Client: The target is translation initiation factor IF-2 from Alphaproteobacteria: MIYDLLDEIRAAMAGQLGPEYFETVVGRAEVREVFSAGKHGKAAGLLVTEGYIKKDLRARLTRDDVIIYNGKIASLRRFKDDVAEVRAGLECGVTFEGSTDIKAGDFLETFEVEERARTL

The starting minibinder is: SDEEEIERFLANAAGKLERAIRKLRRAMREDDEDDEEEREAIIRAIKRLLFFVLLVLLWHSDDQ

Predicted structure:
Amino acid sequence: MIYDLLDEIRAAMAGQLGPEYFETVVGRAEVREVFSAGKHGKAAGLLVTEGYIKKDLRARLTRDDVIIYNGKIASLRRFKDDVAEVRAGLECGVTFEGSTDIKAGDFLETFEVEERARTL
Amino acid sequence: SDEEEIERFLANAAGKLERAIRKLRRAMREDDEDDEEEREAIIRAIKRLLFFVLLVLLWHSDDQ
Repeated sequence: MIYDLLDEIRAAMAGQLGPEYFETVVGRAEVREVFSAGKHGKAAGLLVTEGYIKKDLRARLTRDDVIIYNGKIASLRRFKDDVAEVRAGLECGVTFEGSTDIKAGDFLETFEVEERARTL
Repeated sequence: SDEEEIERFLANAAGKLERAIRKLRRAMREDDEDDEEEREAIIRAIKRLLFFVLLVLLWHSDDQ
């Protein structure tokens, strides 16, 4: 049957494509302030609005619905302390790996990436 | 320089605080129960701004 052949072709193509990656958003924050972090560039003062932010999570920044940065959180602080996690309702400061142009009013999402074998 | 950027941030934050305190003083003079949420929101905004001022100052306090 033609549908059985198409399924066989689809399965063969899945084996050639490699793994799939799934993103799960685990937190959201608003950029409220931007300030110098010295030789590390700029830091973002955040208000966490949903979920959580952890050091070393993947993060993306959005401005006017355009993704302007996609990378990792390099540092996470409350007051003077380096902290592992900040949950919704709390403020924090972060720096990002690499260079980015951060502005107040930007939105941040943190997310995790899961690798799965393809299924068709 | 970093020192100039920090001073500019603090000057801007001071201006924001002055405006927020003025708004709060006006809201406190209006004796209306519906304005209580407005007063609380202004207080939260002031607390958040102070958090970020402290964050900036403490971020740089160990840089010698």

Consultant: All the structures and binding effects here come from computation, not measurement.

Client: The binder's L55, in helix 2, rests against the target's F35, F79 and G93. Is predicted binding enhanced by L to A at position 55?

Consultant: No, greatly diminished. No reliable binding pose emerges, probably because alanine is too short to fill the space between the two phenylalanines.

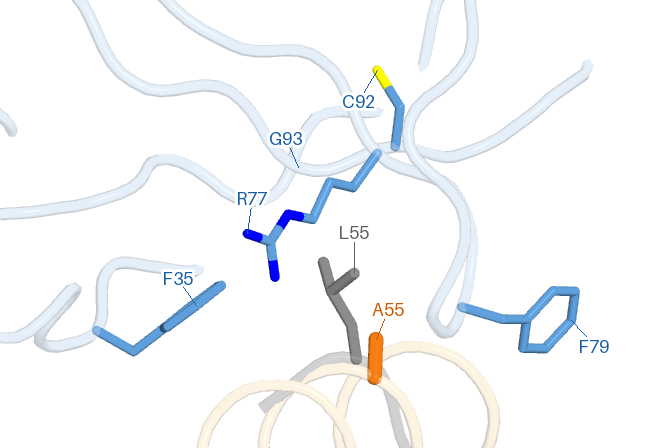
L to A at position 55, overlaid on the earlier pose near F35, F79 and G93, with the old side chain gray, the new one orange and target residues blue. These views use one predicted model apiece and draw its polar contacts as dashes; the text goes by what most predictions agree on, which may be fewer bonds.

Client: In helix 1, F9 touches the target's E33 and K16 forms a salt bridge with it. Does predicted binding rise after F to R at position 9 and K to H at position 16?

Consultant: No, it falls sharply, and the placement becomes uncertain. Losing the ring or the dependable positive charge at 16 could be responsible.

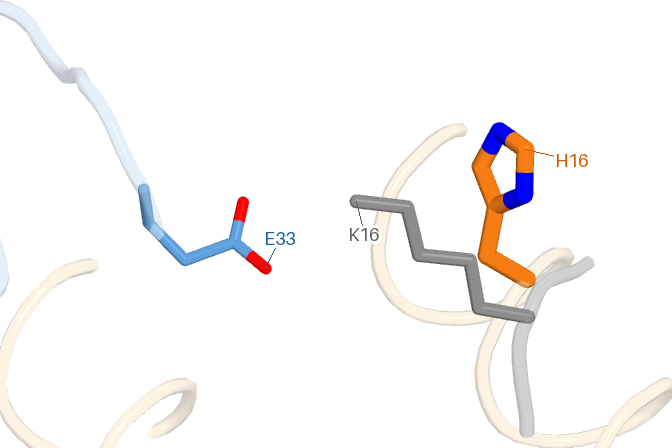
K to H at position 16, overlaid on the earlier pose near E33.

Client: The next variant has K to Q at position 16 and F to S at position 51, where helix 2 meets the target's R78, F79, E91 and C92. Does it retain less predicted affinity than the working design?

Consultant: Yes, far less, with no dependable pose. Glutamine cannot form the salt bridge and serine covers little surface, so either may contribute.

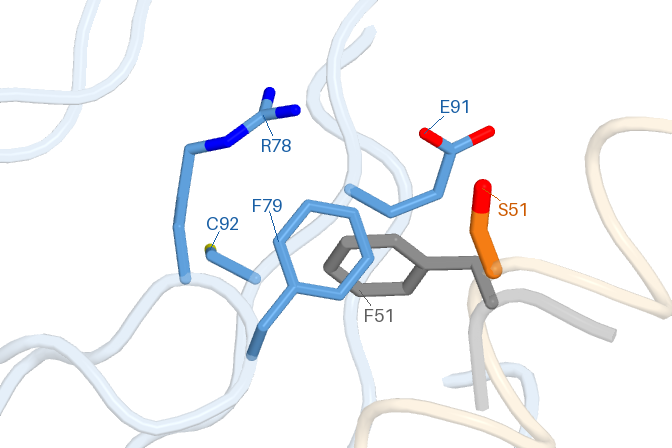
F to S at position 51, with R78, F79, E91 and C92.

Client: E5, in helix 1, touches the target's S36 and pairs with K42. R48, in helix 2, touches the target's L47 and pairs with E91, but lies near the like-charged R32. Do E to P at position 5 and R to Y at position 48 enhance modelled binding?

Consultant: No, it is much diminished, and the pose is unresolved. Proline may disturb the helix, or tyrosine may be too bulky.

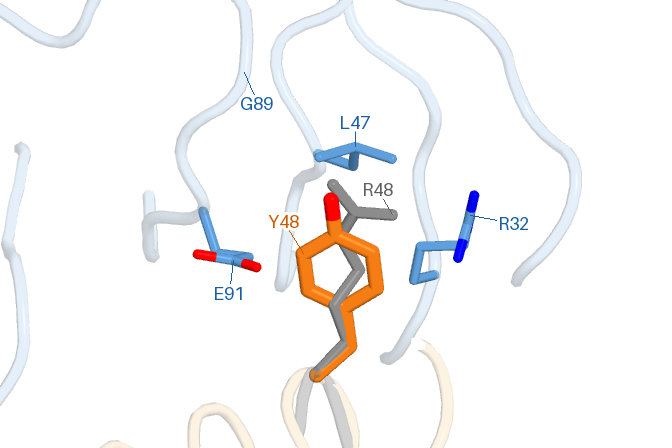
R to Y at position 48, overlaid on the earlier pose near R32, L47 and E91.

Client: At those same sites, determine whether predicted binding rises after E to D at position 5 and R to T at position 48.

Consultant: Yes, it rises, and this becomes the working design. D5 still touches the target's S36 but loses the salt bridge. T48 hydrogen-bonds to the target's E91, and F9 now reaches its F35. Removing the repulsion with R32 plausibly helps, though neither replacement is isolated.

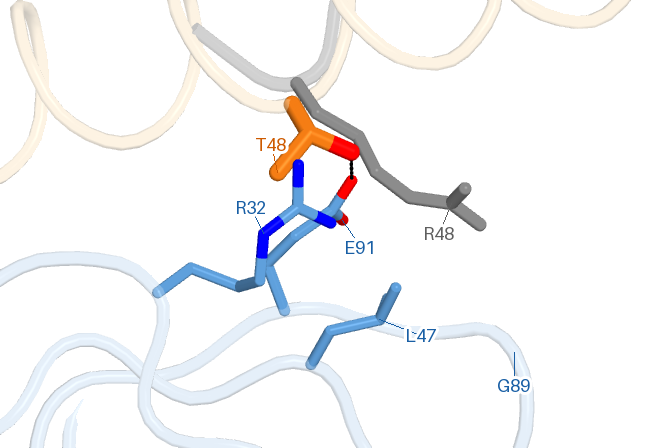
R to T at position 48, with R32, L47 and E91.

Client: F52, in helix 2, lies across the target's R32, E33, G45, L46 and E91, while L55 touches its F35 and F79. Do F to H at position 52 and L to Y at position 55 leave less predicted affinity?

Consultant: Yes, much less, and no convincing complex forms. Histidine is smaller and more polar, and tyrosine may overfill the leucine's space.

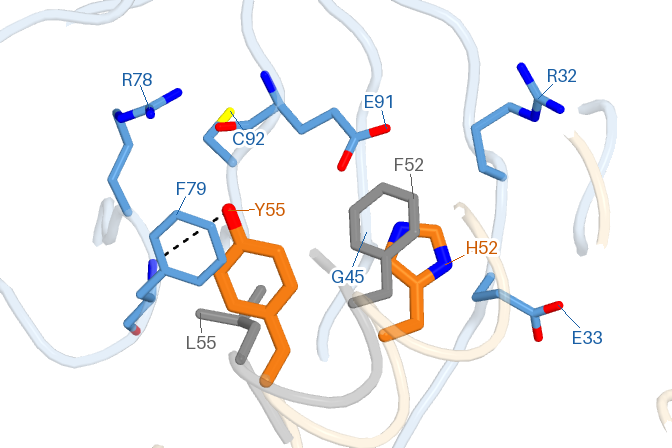
F to H at position 52 and L to Y at position 55, with R32, E33, F79 and E91.

Client: T48 bonds to the target's E91, and L58, in helix 2, leans on its F79 and K80. Is expected binding enhanced by T to I at position 48 and L to A at position 58?

Consultant: No, strongly diminished. I48 only grazes the target's R32, L47 and E91, while A58 keeps both neighbors. The missing hydroxyl and the smaller side chain at 58 are both plausible causes.

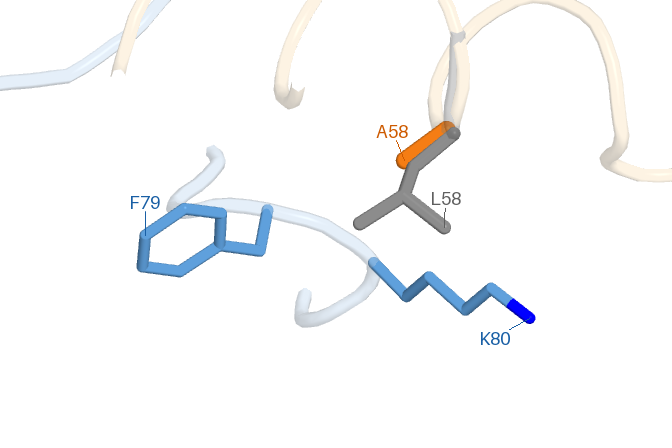
L to A at position 58, with F79 and K80.

Client: D2, in helix 1, hydrogen-bonds to the target's S36, as T48 does to E91. Does computed binding rise after D to N at position 2 and T to Y at position 48?

Consultant: No, it falls steeply, without a trustworthy pose. Both variants carrying Y48 fare badly, suggesting a poor fit for the ring, although each has a second replacement.

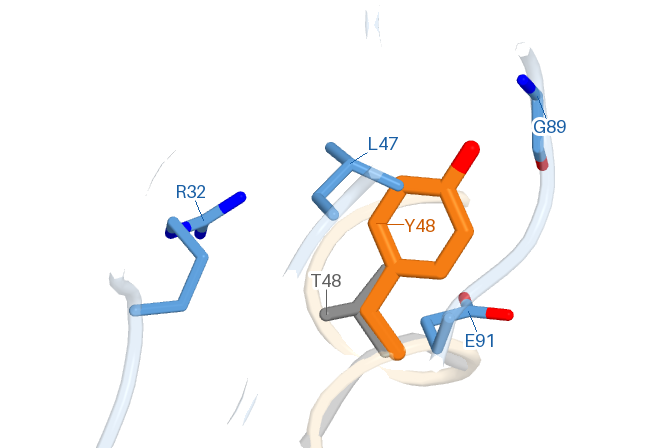
T to Y at position 48, overlaid on the earlier pose near R32, L47 and E91.

Client: W59, in helix 2, covers the target's F35, A37, A43, R77, G93 and T95. Does W to M at position 59 leave less predicted affinity?

Consultant: Yes, far less. This replacement alone makes the pose uncertain. A thin, flexible methionine probably cannot cover these strands as the broad indole ring does.

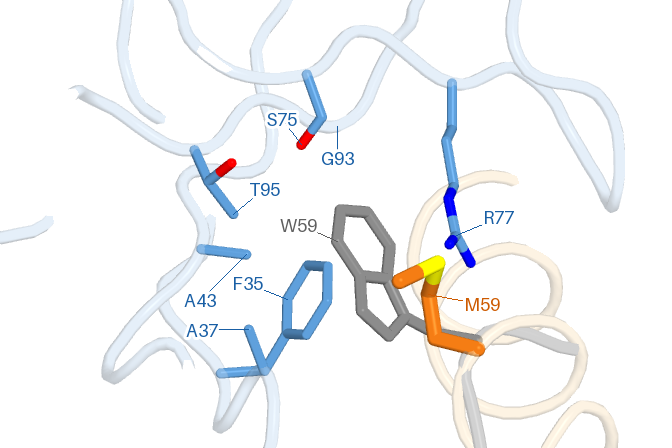
W to M at position 59, overlaid on the earlier pose near F35, A43, R77 and T95.

Client: H60, in helix 2, touches the target's S36 and A37 and bonds to the S36 backbone. Is predicted binding enhanced by H to Y at position 60, with T to S at position 48, beside the target's E91?

Consultant: No, diminished. S48 keeps the bond to E91, and Y60 keeps histidine's contacts while adding another hydrogen bond to S36. The contacts don't explain the decline.

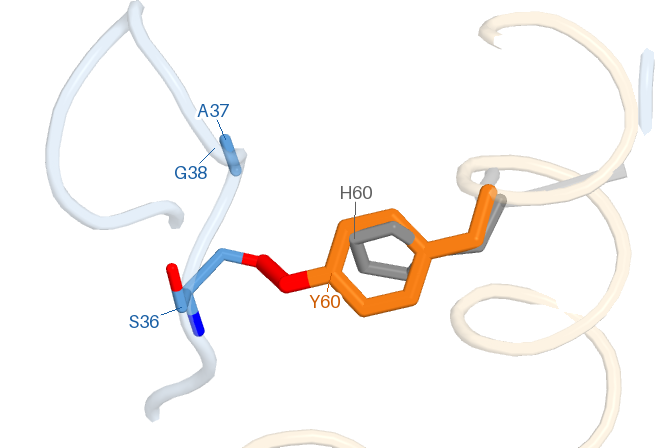
H to Y at position 60, with S36, A37 and G38.

Client: Consider F to Y at position 52, over the target's R32, E33 and L46, with L to M at position 58, against its F79 and K80. Does modelled binding rise?

Consultant: No, it falls. Both keep their contacts, Y52 adds hydrogen bonds to the target's backbone at L46 and L47, and D5 pairs with its K42. Burying a hydroxyl or adding methionine's flexibility may cost more than these bonds repay.

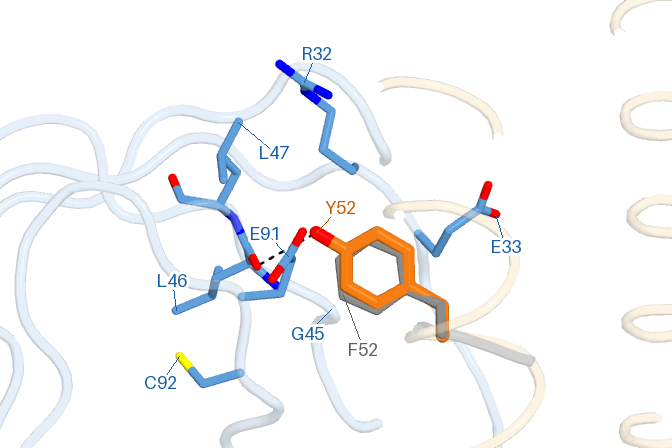
F to Y at position 52, with R32, E33, L46 and L47.

Client: V56, in helix 2, touches the target's F35. Does V to A at position 56 retain less predicted affinity than the working design?

Consultant: No, it holds more and is carried forward. A56 still touches F35, W59 gains the target's S75 and V94, and D63 bonds to its G38 backbone, though H60 loses its S36 bond and A37 contact. The smaller, helix-friendly alanine probably lets the helix settle more snugly.

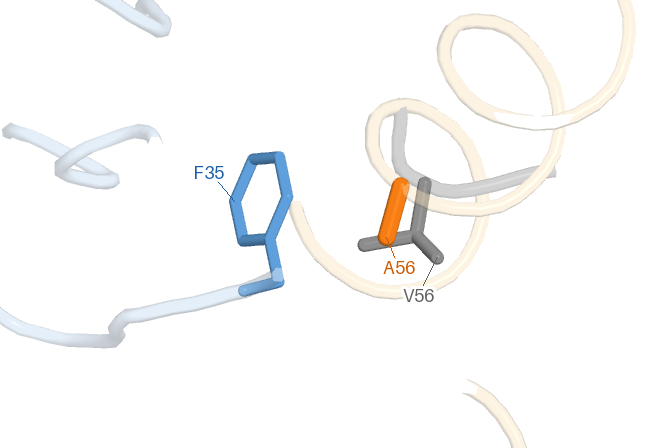
V to A at position 56, with F35.

Client: D2 bonds to the target's S36, and F52 spans its R32, E33 and L46. Is expected binding enhanced by D to K at position 2 and F to T at position 52?

Consultant: No, severely diminished, with no settled pose. Threonine likely leaves much of that surface bare, though the charge reversal may also matter.

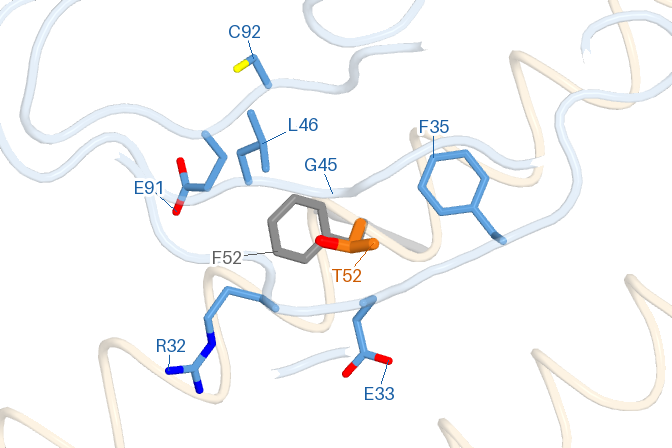
F to T at position 52, with R32, E33, L46 and E91.

Client: With A56 in place, L55 still meets the target's F35 and F79. Determine whether predicted binding rises after L to A at position 55 here.

Consultant: No, it again falls sharply. A55 scarcely reaches either ring. W59 gains a bond to the target's F79 backbone but loses S75 and V94, and D63 loses its bond. Leucine's bulk seems to support the surrounding fit.

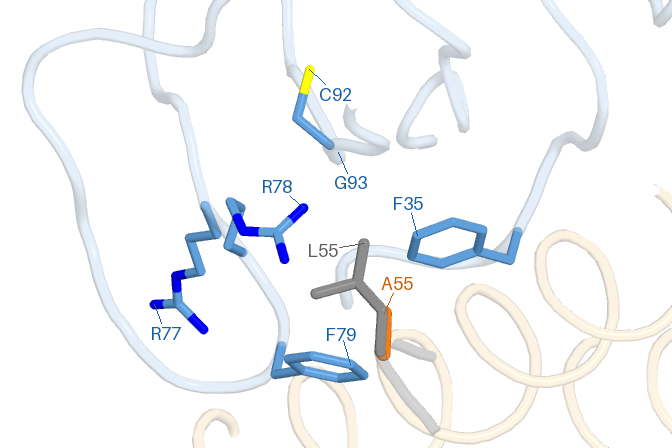
L to A at position 55, with F35, R77 and F79.

Client: K16 pairs with the target's E33, and F51 sits against its R78, F79, E91 and C92. Do K to Y at position 16 and F to E at position 51 leave less computed affinity?

Consultant: Yes, much less, and the placement is unreliable. The salt bridge is no longer possible, and glutamate at 51 could be repelled by E91.

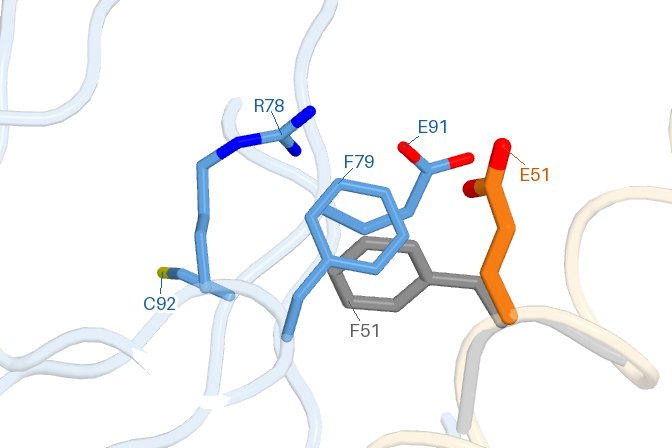
F to E at position 51, overlaid on the earlier pose near R78, F79, E91 and C92.

Client: F52 covers the target's R32, E33 and L46, and A56 touches its F35. Do F to Q at position 52 and A to L at position 56 enhance predicted binding?

Consultant: No, it is greatly diminished, with no credible pose. Glutamine lacks the flat ring, and leucine may crowd a site where alanine outperforms valine.

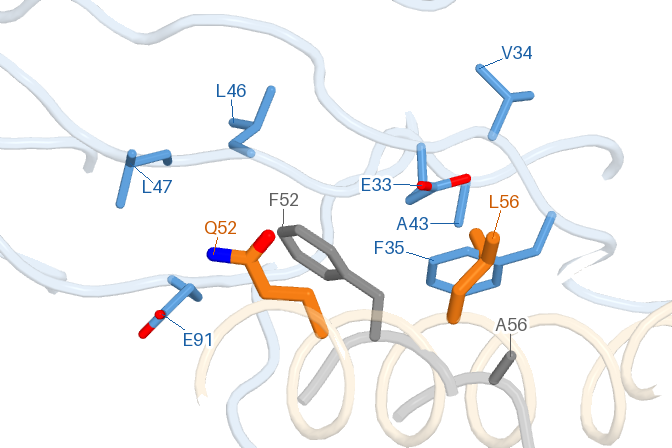
F to Q at position 52 and A to L at position 56, overlaid on the earlier pose near E33, F35 and L46.

Client: In helix 1, D2 bonds to the target's S36, while A13 makes no lasting contact. Does modelled binding rise after D to Y at position 2 and A to M at position 13?

Consultant: Yes, it rises, giving a new working design. Y2 lies along the target's S36, A37 and G38, and M13 reaches its E33, though D63 loses its bond to G38. Broader packing from helix 1 probably helps, but the credit cannot be divided.

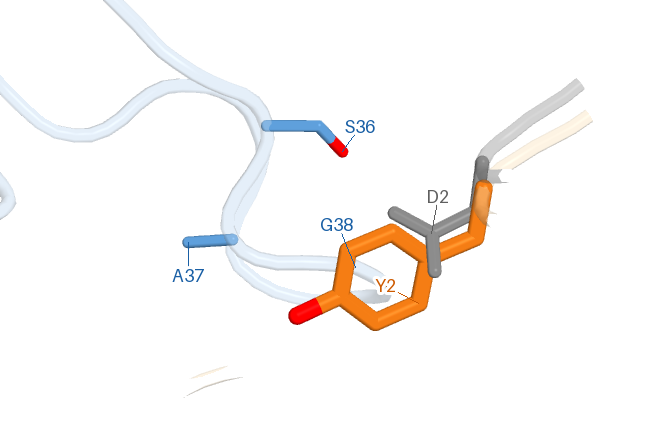
D to Y at position 2, with S36, A37 and G38.

Client: F9 touches the target's E33 and F35, and M13 also touches E33. Do F to M at position 9 and M to R at position 13 leave less predicted affinity?

Consultant: Yes, far less, and the pose is indeterminate. Arginine could in principle pair with E33, but that may not offset losing the ring and M13's packing.

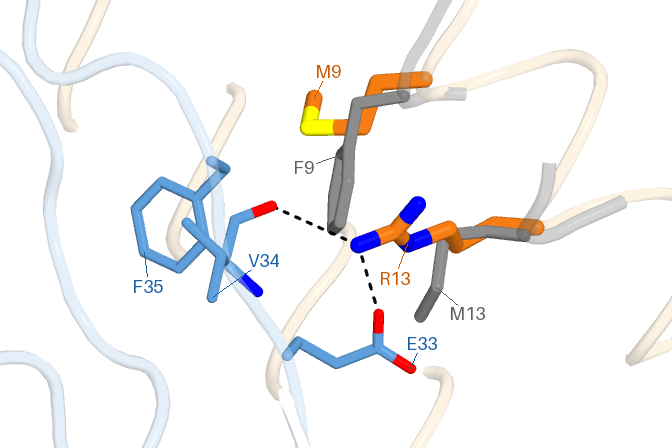
F to M at position 9 and M to R at position 13, with E33, V34 and F35.

Client: Is predicted binding enhanced by F to Q at position 9 alone, beside the target's E33 and F35?

Consultant: No, heavily diminished. Q9 keeps F35 and hydrogen-bonds to the target's S36, but loses E33, while D5 slips off S36 and L55 off the target's R77. Polar bonds apparently cannot substitute for aromatic packing here.

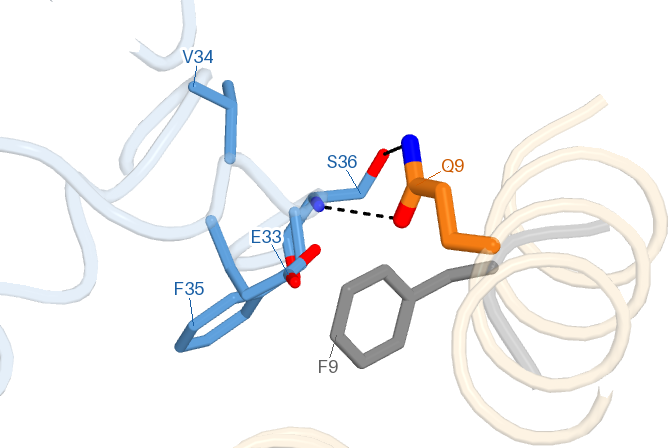
F to Q at position 9, with E33, F35 and S36.

Client: Which design is best overall?

Consultant: The working design with Y2, D5, M13, T48 and A56. It has a confident modelled interface and is predicted to bind far better than the start. Its sequence is: SYEEDIERFLANMAGKLERAIRKLRRAMREDDEDDEEEREAIIRAIKTLLFFVLLALLWHSDDQ

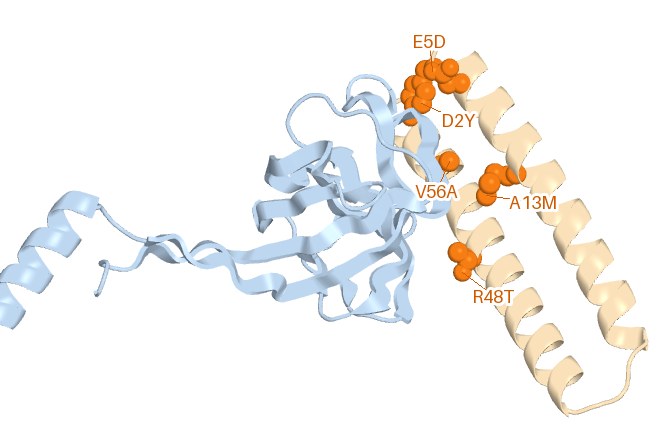
The final complex, with the target pale blue, the binder pale orange and side chains that differ from the start as orange spheres.

Client: What does this target want from a binder?

Consultant: The predictions favor a hydrophobic helix face across the target's strands, especially F35 and the neighboring loop residue F79. Single replacements support tryptophan at binder position 59, leucine at 55, phenylalanine at 9 and a small alanine at 56.

Paired replacements give less certain support for phenylalanines at 51 and 52, leucine at 58, lysine at 16 facing the target's E33, and threonine at 48 bonding to its E91. They also favor tyrosine at 2 together with methionine at 13.

The predictions argue against shrinking the large hydrophobic side chains or making them polar, adding bulk at 48 or 56, and putting proline in helix 1. Extra hydrogen bonds alone do not ensure better predicted binding.